The target is the ribonuclease P protein component from Anaeromyxobacter.

Target sequence: MRLPKAARLRRRREFLQVQQHGRRLYSGDVLVLALVSGSPRPRIGITVSSKVGNAVERNRVKRWVREAWREIRPEFPPVDLVVIARPAALRMGLDGARRALAAAGRALGAAPGGGA

Starting binder sequence: MSKSLTEEEIEFIHKTGGKNGHEILLAMVFRAHYLKRKYKLDLSAEDMVEIAMEALEEFKKERPKSSKEAMRIIKAIVRKKAKEFLRRKSQ

Every structure and outcome here comes from computational prediction, not from an assay.

## Candidate 1

Problem: The starting binder is the first template. What does E46L, in its third helix, do?

Solution: Predicted binding is greatly reduced. Binder Glu46 only grazes target Gly38, yet with leucine the binder cannot be placed reliably. So faint a contact does not explain the loss. The template stays.

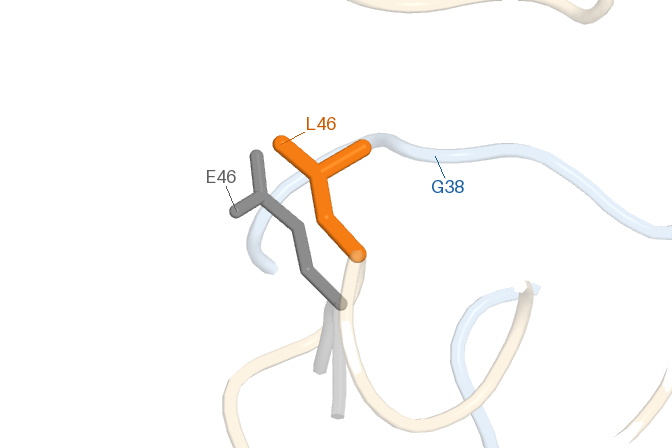
E46L beside target Gly38, with the old side chain gray, the new one orange and target residues blue. Each close-up shows one of several predicted models, with close polar atoms joined by dashes; the text counts only contacts that most of the models share.

## Candidate 2

Problem: L5K+I10R+E23D+E46P alters the binder's opening loop and first three helices. How does it fare?

Solution: Predicted binding is about the same, so the template is kept. Binder positions 5 and 10, now charged, give up their contacts with target Val36, Gln17 and His21, and binder Asp23 lacks the old salt bridge to target Arg23. The binder shifts, its Asn20 leaving target Pro112 while its His22 gains packing and a backbone hydrogen bond at target Val36. Gains and losses may cancel.

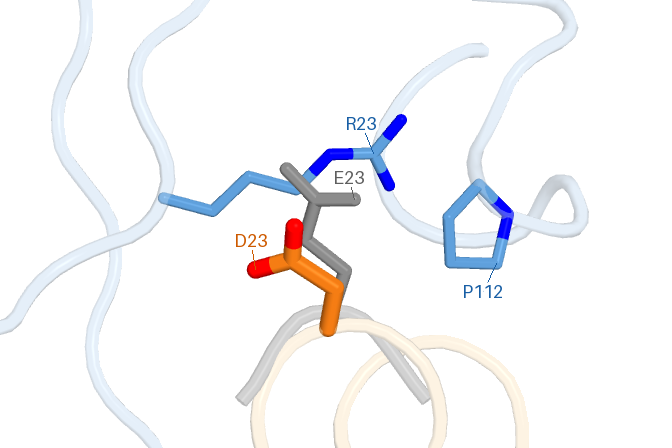
E23D with target Arg23 and Pro112.

## Candidate 3

Problem: N20Y+L26F puts aromatic rings in the binder's second helix and the loop before it. What follows?

Solution: The pair sharply reduces predicted binding. In the template, Asn20 rests on target Pro112, and Leu26 lies against target Arg23, Ala34 and Val36. No dependable binding arrangement survives the edits. The rings may be too bulky, though neither is tested alone.

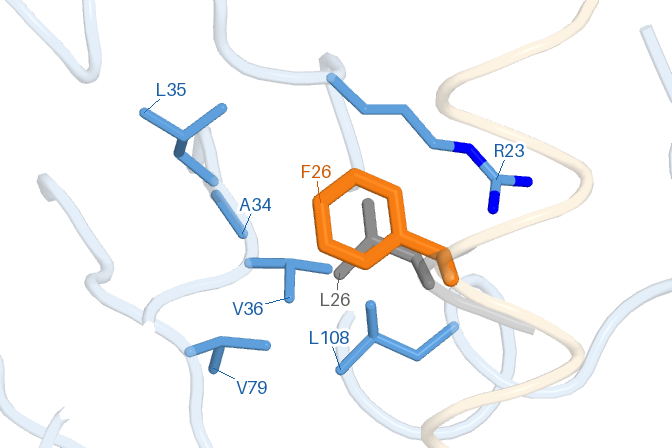
L26F among target Arg23, Ala34, Val36 and Leu108.

## Candidate 4

Problem: What happens when E23D alone shortens an acidic side chain in the second helix?

Solution: Predicted binding is improved, and this candidate becomes the template. Like the glutamate, binder Asp23 forms a salt bridge with target Arg23 and touches target Pro112. Next door, binder His22 now meets target Gly22 and Val36 and hydrogen-bonds to the latter's backbone. The shorter acid plausibly draws this end of the helix closer while preserving the charge pair.

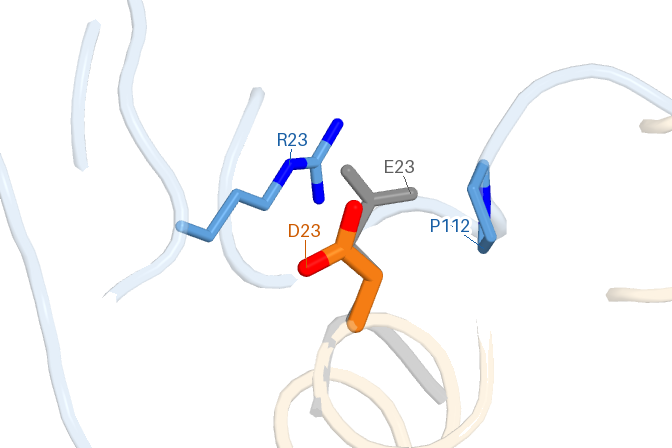
E23D next to target Arg23 and Pro112.

## Candidate 5

Problem: How does the new template respond to F30R+I74L, in its second and fourth helices?

Solution: Predicted binding is strongly reduced. Binder Phe30 nestles among target Phe76, Pro77, Gly105, Leu108 and Gly109, and arginine loses the first and third of these. Binder Leu74 gives up isoleucine's contact with target Ala111, and binder Ser67 loses its hydrogen bond to the target's Pro112 backbone. A charge in a nonpolar patch is a likely cost, but the edits are not separated.

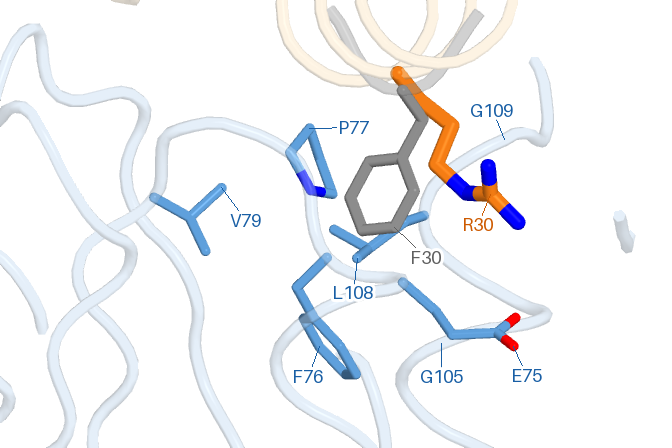
F30R among target Phe76, Pro77, Gly105, Leu108 and Gly109.

## Candidate 6

Problem: S4F swaps a small polar residue in the opening loop for an aromatic one. What is the effect?

Solution: This edit reduces predicted binding. Binder Ser4 hydrogen-bonds to target Asp80, whereas Phe4 has no hydroxyl and leans on target Ser37 and Gly38. Binder His33 also loses its hydrogen bond to the target's Phe76 backbone. In this template, the new packing apparently does not repay the lost polar contacts.

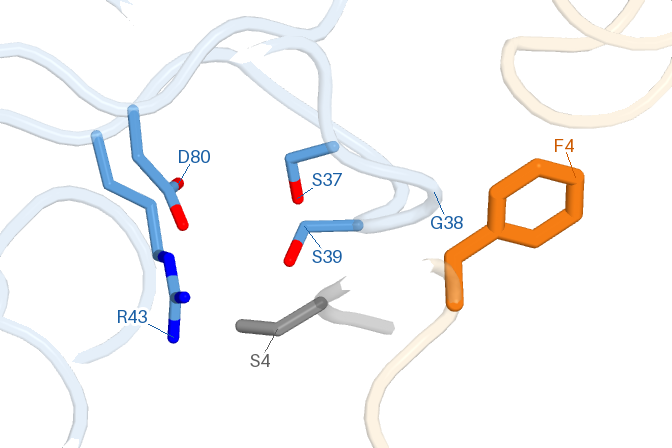
S4F near target Ser37, Gly38 and Asp80.

## Candidate 7

Problem: L26V trims a hydrophobic side chain in the second helix. What results?

Solution: Predicted binding is essentially unchanged, and the template keeps leucine. Binder Val26 still reaches target Arg23 and Leu108, but no longer Val36. Binder His22 gains a hydrogen bond to the target backbone at His21, while binder Ser67 loses its own at target Pro112. A smaller aliphatic residue seems tolerable here.

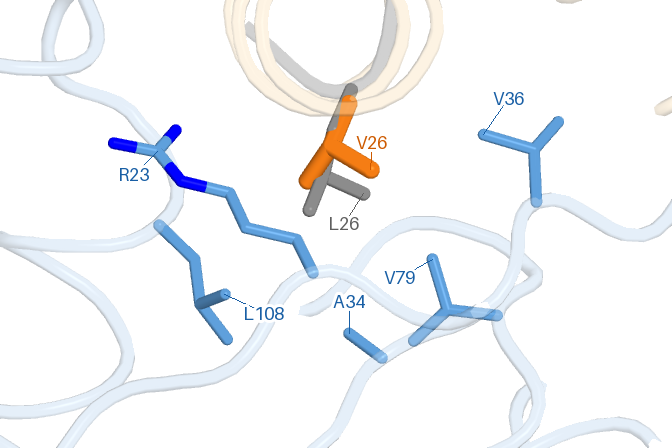
L26V with target Arg23, Val36 and Leu108.

## Candidate 8

Problem: What comes of removing a methyl group from the third helix with A45G?

Solution: There is no appreciable change in predicted binding, and the edit is not adopted. Binder Ala45 sits against target Pro40 and Pro78, while glycine merely brushes target Gly38, Ser39 and Pro78. Binder Val29 also loses target Pro78. The methyl group's packing appears dispensable.

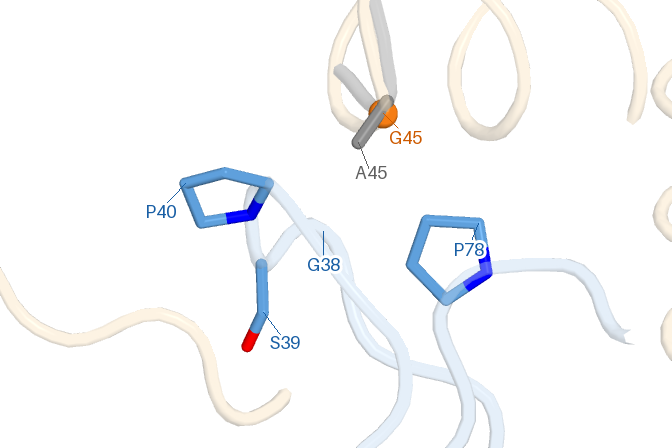
A45G near target Gly38, Ser39, Pro40 and Pro78.

## Candidate 9

Problem: A27L+V29L enlarges two nonpolar residues in the second helix. How does it compare with the template?

Solution: Predicted binding is much reduced. Binder Leu29 keeps valine's contacts with target Val36, Pro77 and Pro78, and binder position 27 remains marginal. The losses lie elsewhere: binder Asp23 and Ile24 leave target Pro112, and binder Phe30 leaves target Gly105. The added bulk may disturb how the whole helix sits.

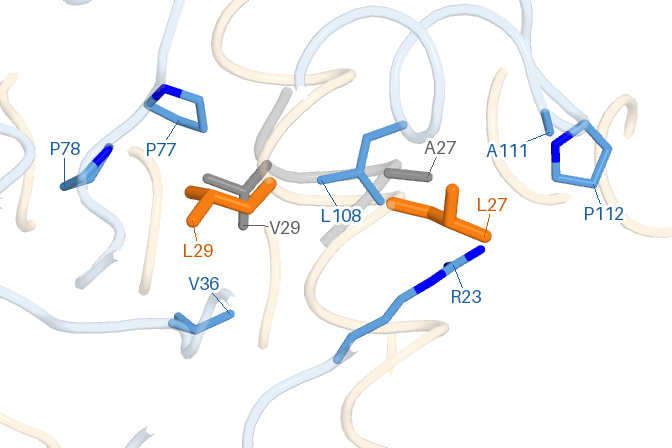
A27L+V29L with target Val36, Pro77, Pro78, Leu108 and Ala111.

## Candidate 10

Problem: R37L+E46V replaces charged residues in the second and third helices with hydrophobic ones. What is the outcome?

Solution: A large reduction in predicted binding follows. Binder Arg37 lies along target Pro74 and Glu75 and hydrogen-bonds to the Pro74 backbone. Leucine's side chain cannot donate that bond and scarcely reaches either residue. Binder position 46 skims target Gly38 before and after. Losing arginine may matter, but so may losing binder Glu46, given candidate 1.

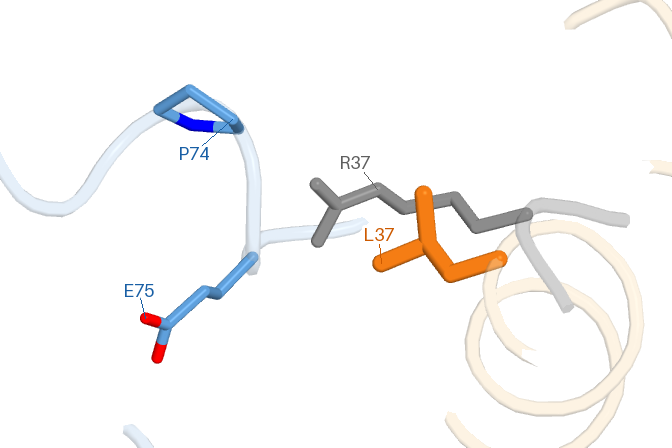
R37L beside target Pro74 and Glu75.

## Candidate 11

Problem: What does K3E+I24L+L26M+A45V do, spread across the opening loop and the second and third helices?

Solution: It greatly reduces predicted binding. In the template, Ile24 touches target Pro112, Leu26 meets target Arg23, Val36 and Leu108, and Ala45 meets target Pro40 and Pro78, while Lys3 is peripheral. The candidate has no trustworthy placement, so its contacts cannot show which edit is responsible.

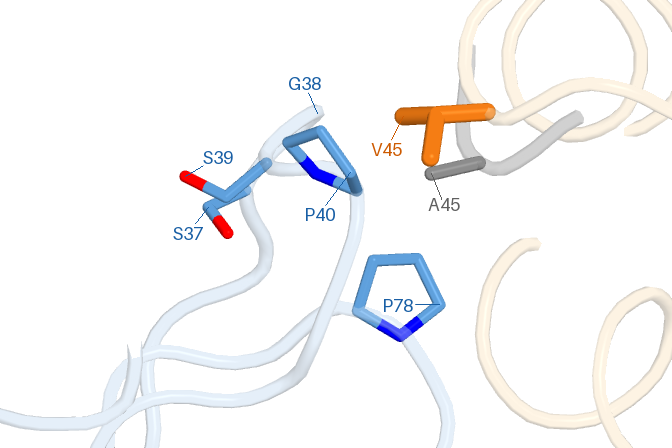
A45V, with the candidate laid onto the template's pose, near target Pro40 and Pro78.

## Candidate 12

Problem: V29F introduces an aromatic ring midway along the second helix. What happens?

Solution: Predicted binding is severely reduced. Binder Val29 fits against target Val36, Pro77 and Pro78, but with phenylalanine the modelled complex becomes uncertain. The space probably cannot take a large side chain, which is also consistent with candidate 9.

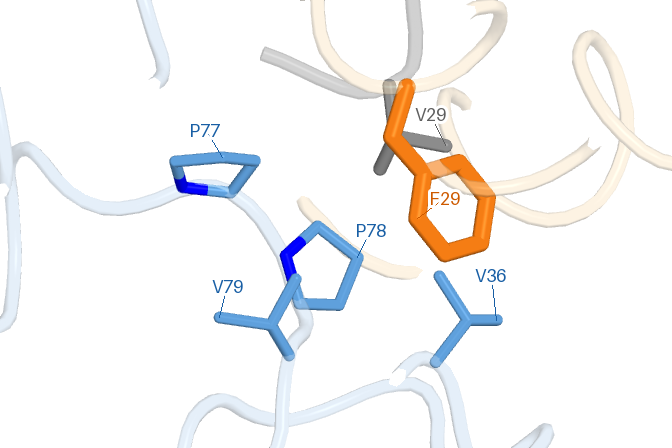
V29F among target Val36, Pro77, Pro78 and Val79.

## Candidate 13

Problem: I10T+N20T places threonines in the first helix and the following loop. How does the binder fare?

Solution: Together they reduce predicted binding substantially. Binder Thr10 loses isoleucine's contact with target His21, and binder Thr20 hardly reaches target Pro112, where asparagine rests in the template. Binder His22 leaves target Gly22, although binder Ala27 gains a backbone hydrogen bond with target Leu108. Thinner packing is a plausible cause, with each edit's share unknown.

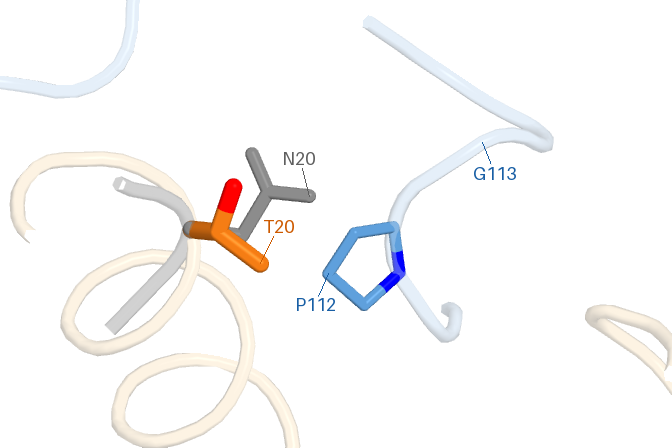
N20T beside target Pro112 and Gly113.

## Candidate 14

Problem: L26R+A45L+V49K+A70D brings three charges and a leucine into the last three helices. What is expected?

Solution: Predicted binding is heavily reduced, with no clear docking arrangement. The template's Leu26 and Val49 both cover target Val36, its Ala45 meets target Pro40 and Pro78, and its Ala70 grazes target Ala111. Burying charges against such nonpolar surfaces is probably costly, though no single edit is isolated.

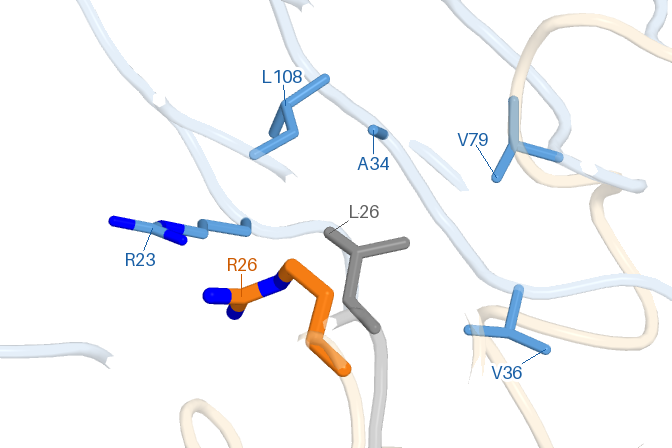
L26R, with the candidate laid onto the template's pose, near target Arg23, Ala34, Val36 and Leu108.

## Candidate 15

Problem: H22Q+F30V+H33A+E46M changes three ring-bearing residues in the second helix and an acid in the third. What results?

Solution: Predicted binding is greatly reduced, and the binder's position becomes unreliable. In the template, His22 hydrogen-bonds to the target backbone at Val36, His33 does so at target Pro74 and Phe76, and Phe30 fills the patch between target Phe76 and Leu108. Losing these rings may remove important anchors, although replacing binder Glu46 could also contribute.

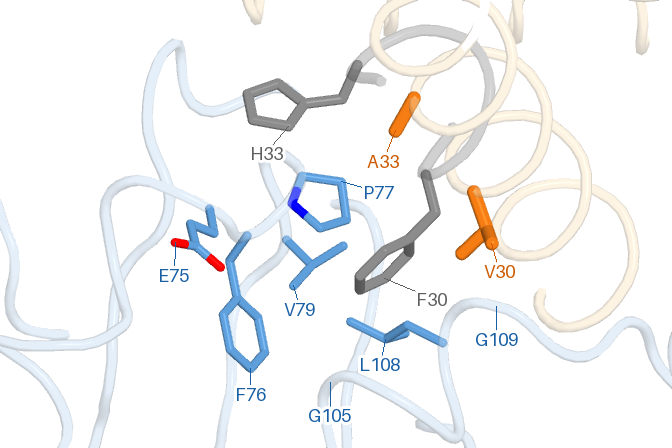
F30V+H33A with target Glu75, Phe76, Pro77 and Leu108.

## Candidate 16

Problem: What is the effect of E7D, which shortens an acid in the first helix?

Solution: Predicted binding is practically unchanged, and the template stands. Binder Glu7 hydrogen-bonds to target His21, whereas Asp7 finds no lasting partner. That bond seems to add little, perhaps because water can satisfy both groups.

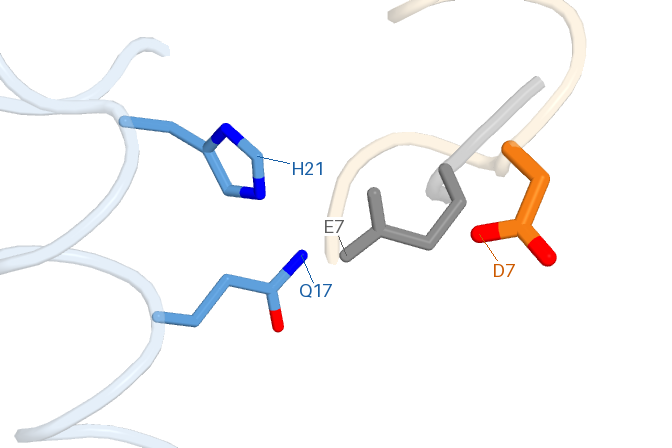
E7D near target Gln17 and His21.

## Candidate 17

Problem: S4F+E7D+E9I+S90A edits the opening loop, the first helix and the end of the fourth. How does the combination do?

Solution: It improves predicted binding, and all four edits enter the template. Binder Ile9 settles on target Val36 and Ser37, where glutamate has no stable contact, while binder Leu5 leaves Val36. Binder Asp7 trades target His21 for a salt bridge to target Arg13 and a hydrogen bond to target Gln17. Binder Phe4 loses serine's bond to target Asp80 and only brushes target Gly38, and binder position 90 stays off the interface.

Alone, S4F reduces predicted binding and E7D leaves it unchanged, so context matters. The nonpolar Ile9 may reseat the first helix, but it is never tested alone.

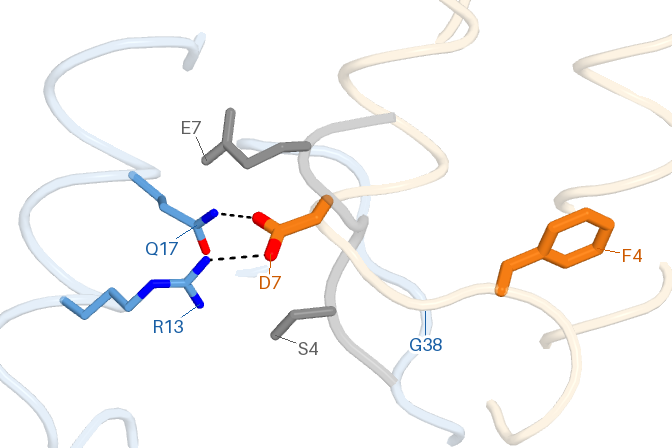
S4F+E7D, with the old binder laid onto the new pose, near target Arg13, Gln17 and Gly38.

## Candidate 18

Problem: A45G+M48Q makes one residue of the third helix smaller and another more polar. What follows?

Solution: Predicted binding is improved, so both edits carry forward. Binder Gly45 loosens alanine's contact with target Pro40 and Pro78, and binder Gln48, like methionine, only skims the target near Pro78. Binder Thr6 gains a hydrogen bond to the target's Gly38 backbone and binder Glu46 reaches target Pro40, although binder Leu26 and Val29 lose some packing. A small repositioning may be responsible. A45G is neutral in an earlier template, so credit cannot be assigned cleanly.

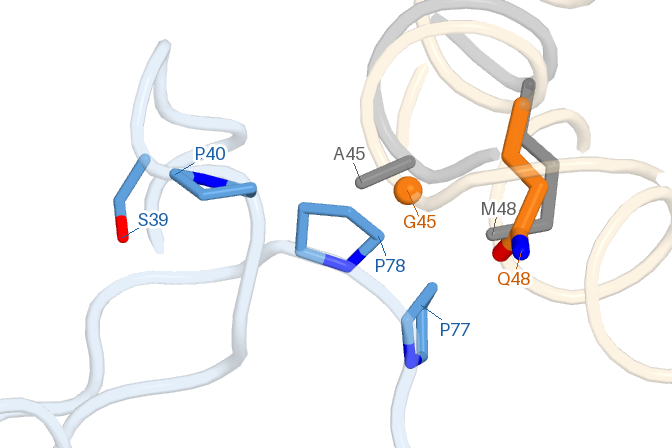
A45G+M48Q with target Ser39, Pro40, Pro77 and Pro78.

## Candidate 19

Problem: L5T+I13V puts smaller residues in the opening loop and first helix. What does it do?

Solution: The pair improves predicted binding and joins the template. Binder position 5 just grazes target Gly38 either way, and binder position 13 makes no consistent contact, so their own contacts do not explain the gain. The effect may be indirect: binder Thr6 now meets target Ser37 and binder Leu26 meets target Ala34, while binder His22 loses its packing against target Val36.

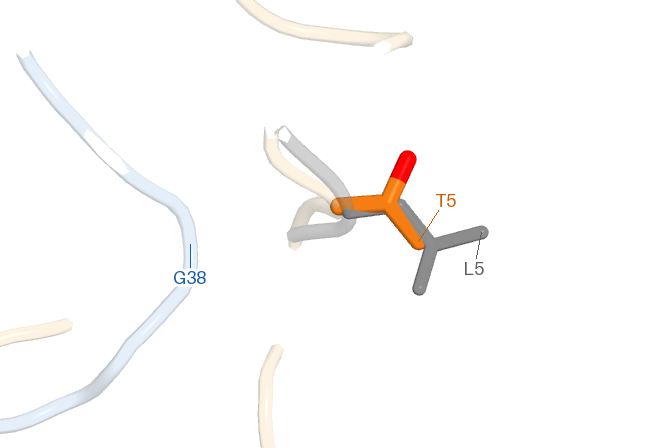
L5T beside target Gly38.

## The final design

Candidate 19 is the best overall, with predicted binding greatly improved over the start and a confidently modelled interface. It carries S4F+L5T+E7D+E9I+I13V+E23D+A45G+M48Q+S90A.

Final binder sequence: MSKFTTDEIIEFVHKTGGKNGHDILLAMVFRAHYLKRKYKLDLSGEDQVEIAMEALEEFKKERPKSSKEAMRIIKAIVRKKAKEFLRRKAQ

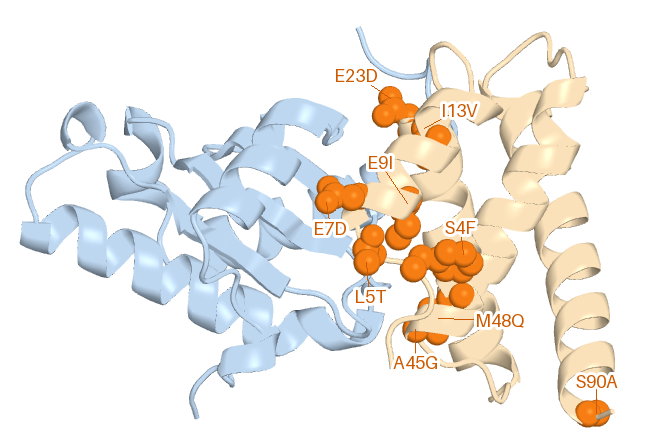
The whole final complex, with the target pale blue, the binder pale orange and side chains that differ from the start as orange spheres.

## What this target wants

The predictions favor a binder whose second helix carries the interface. Its center suits modest aliphatic residues, with leucine or valine at position 26 near target Arg23 and valine at 29 against target Pro77. Beside them, aromatic Phe30 covers the nonpolar patch around target Phe76 and Leu108. Polar binder residues hold the ends: Asp23 pairs with target Arg23, His22 and His33 hydrogen-bond to the target backbone, and Arg37 lies along target Pro74 and Glu75.

Around this helix, the favored design sets hydrophobic Ile9 and Val49 on target Val36, Ile10 on target His21, and Asn20 and Ile24 on target Pro112. Its acidic Asp7 faces target Arg13 and Gln17, and its position 45 stays small. Much of this support comes from combined edits, so individual contributions are uncertain.

The predictions disfavor an aromatic ring at binder position 29 and leucine in place of binder Glu46, despite that residue's light contact. Combined edits also caution against adding bulk at binder positions 26, 27 and 45, putting charges at 26, 30 and 49, and removing the binder histidines that bond to the target backbone.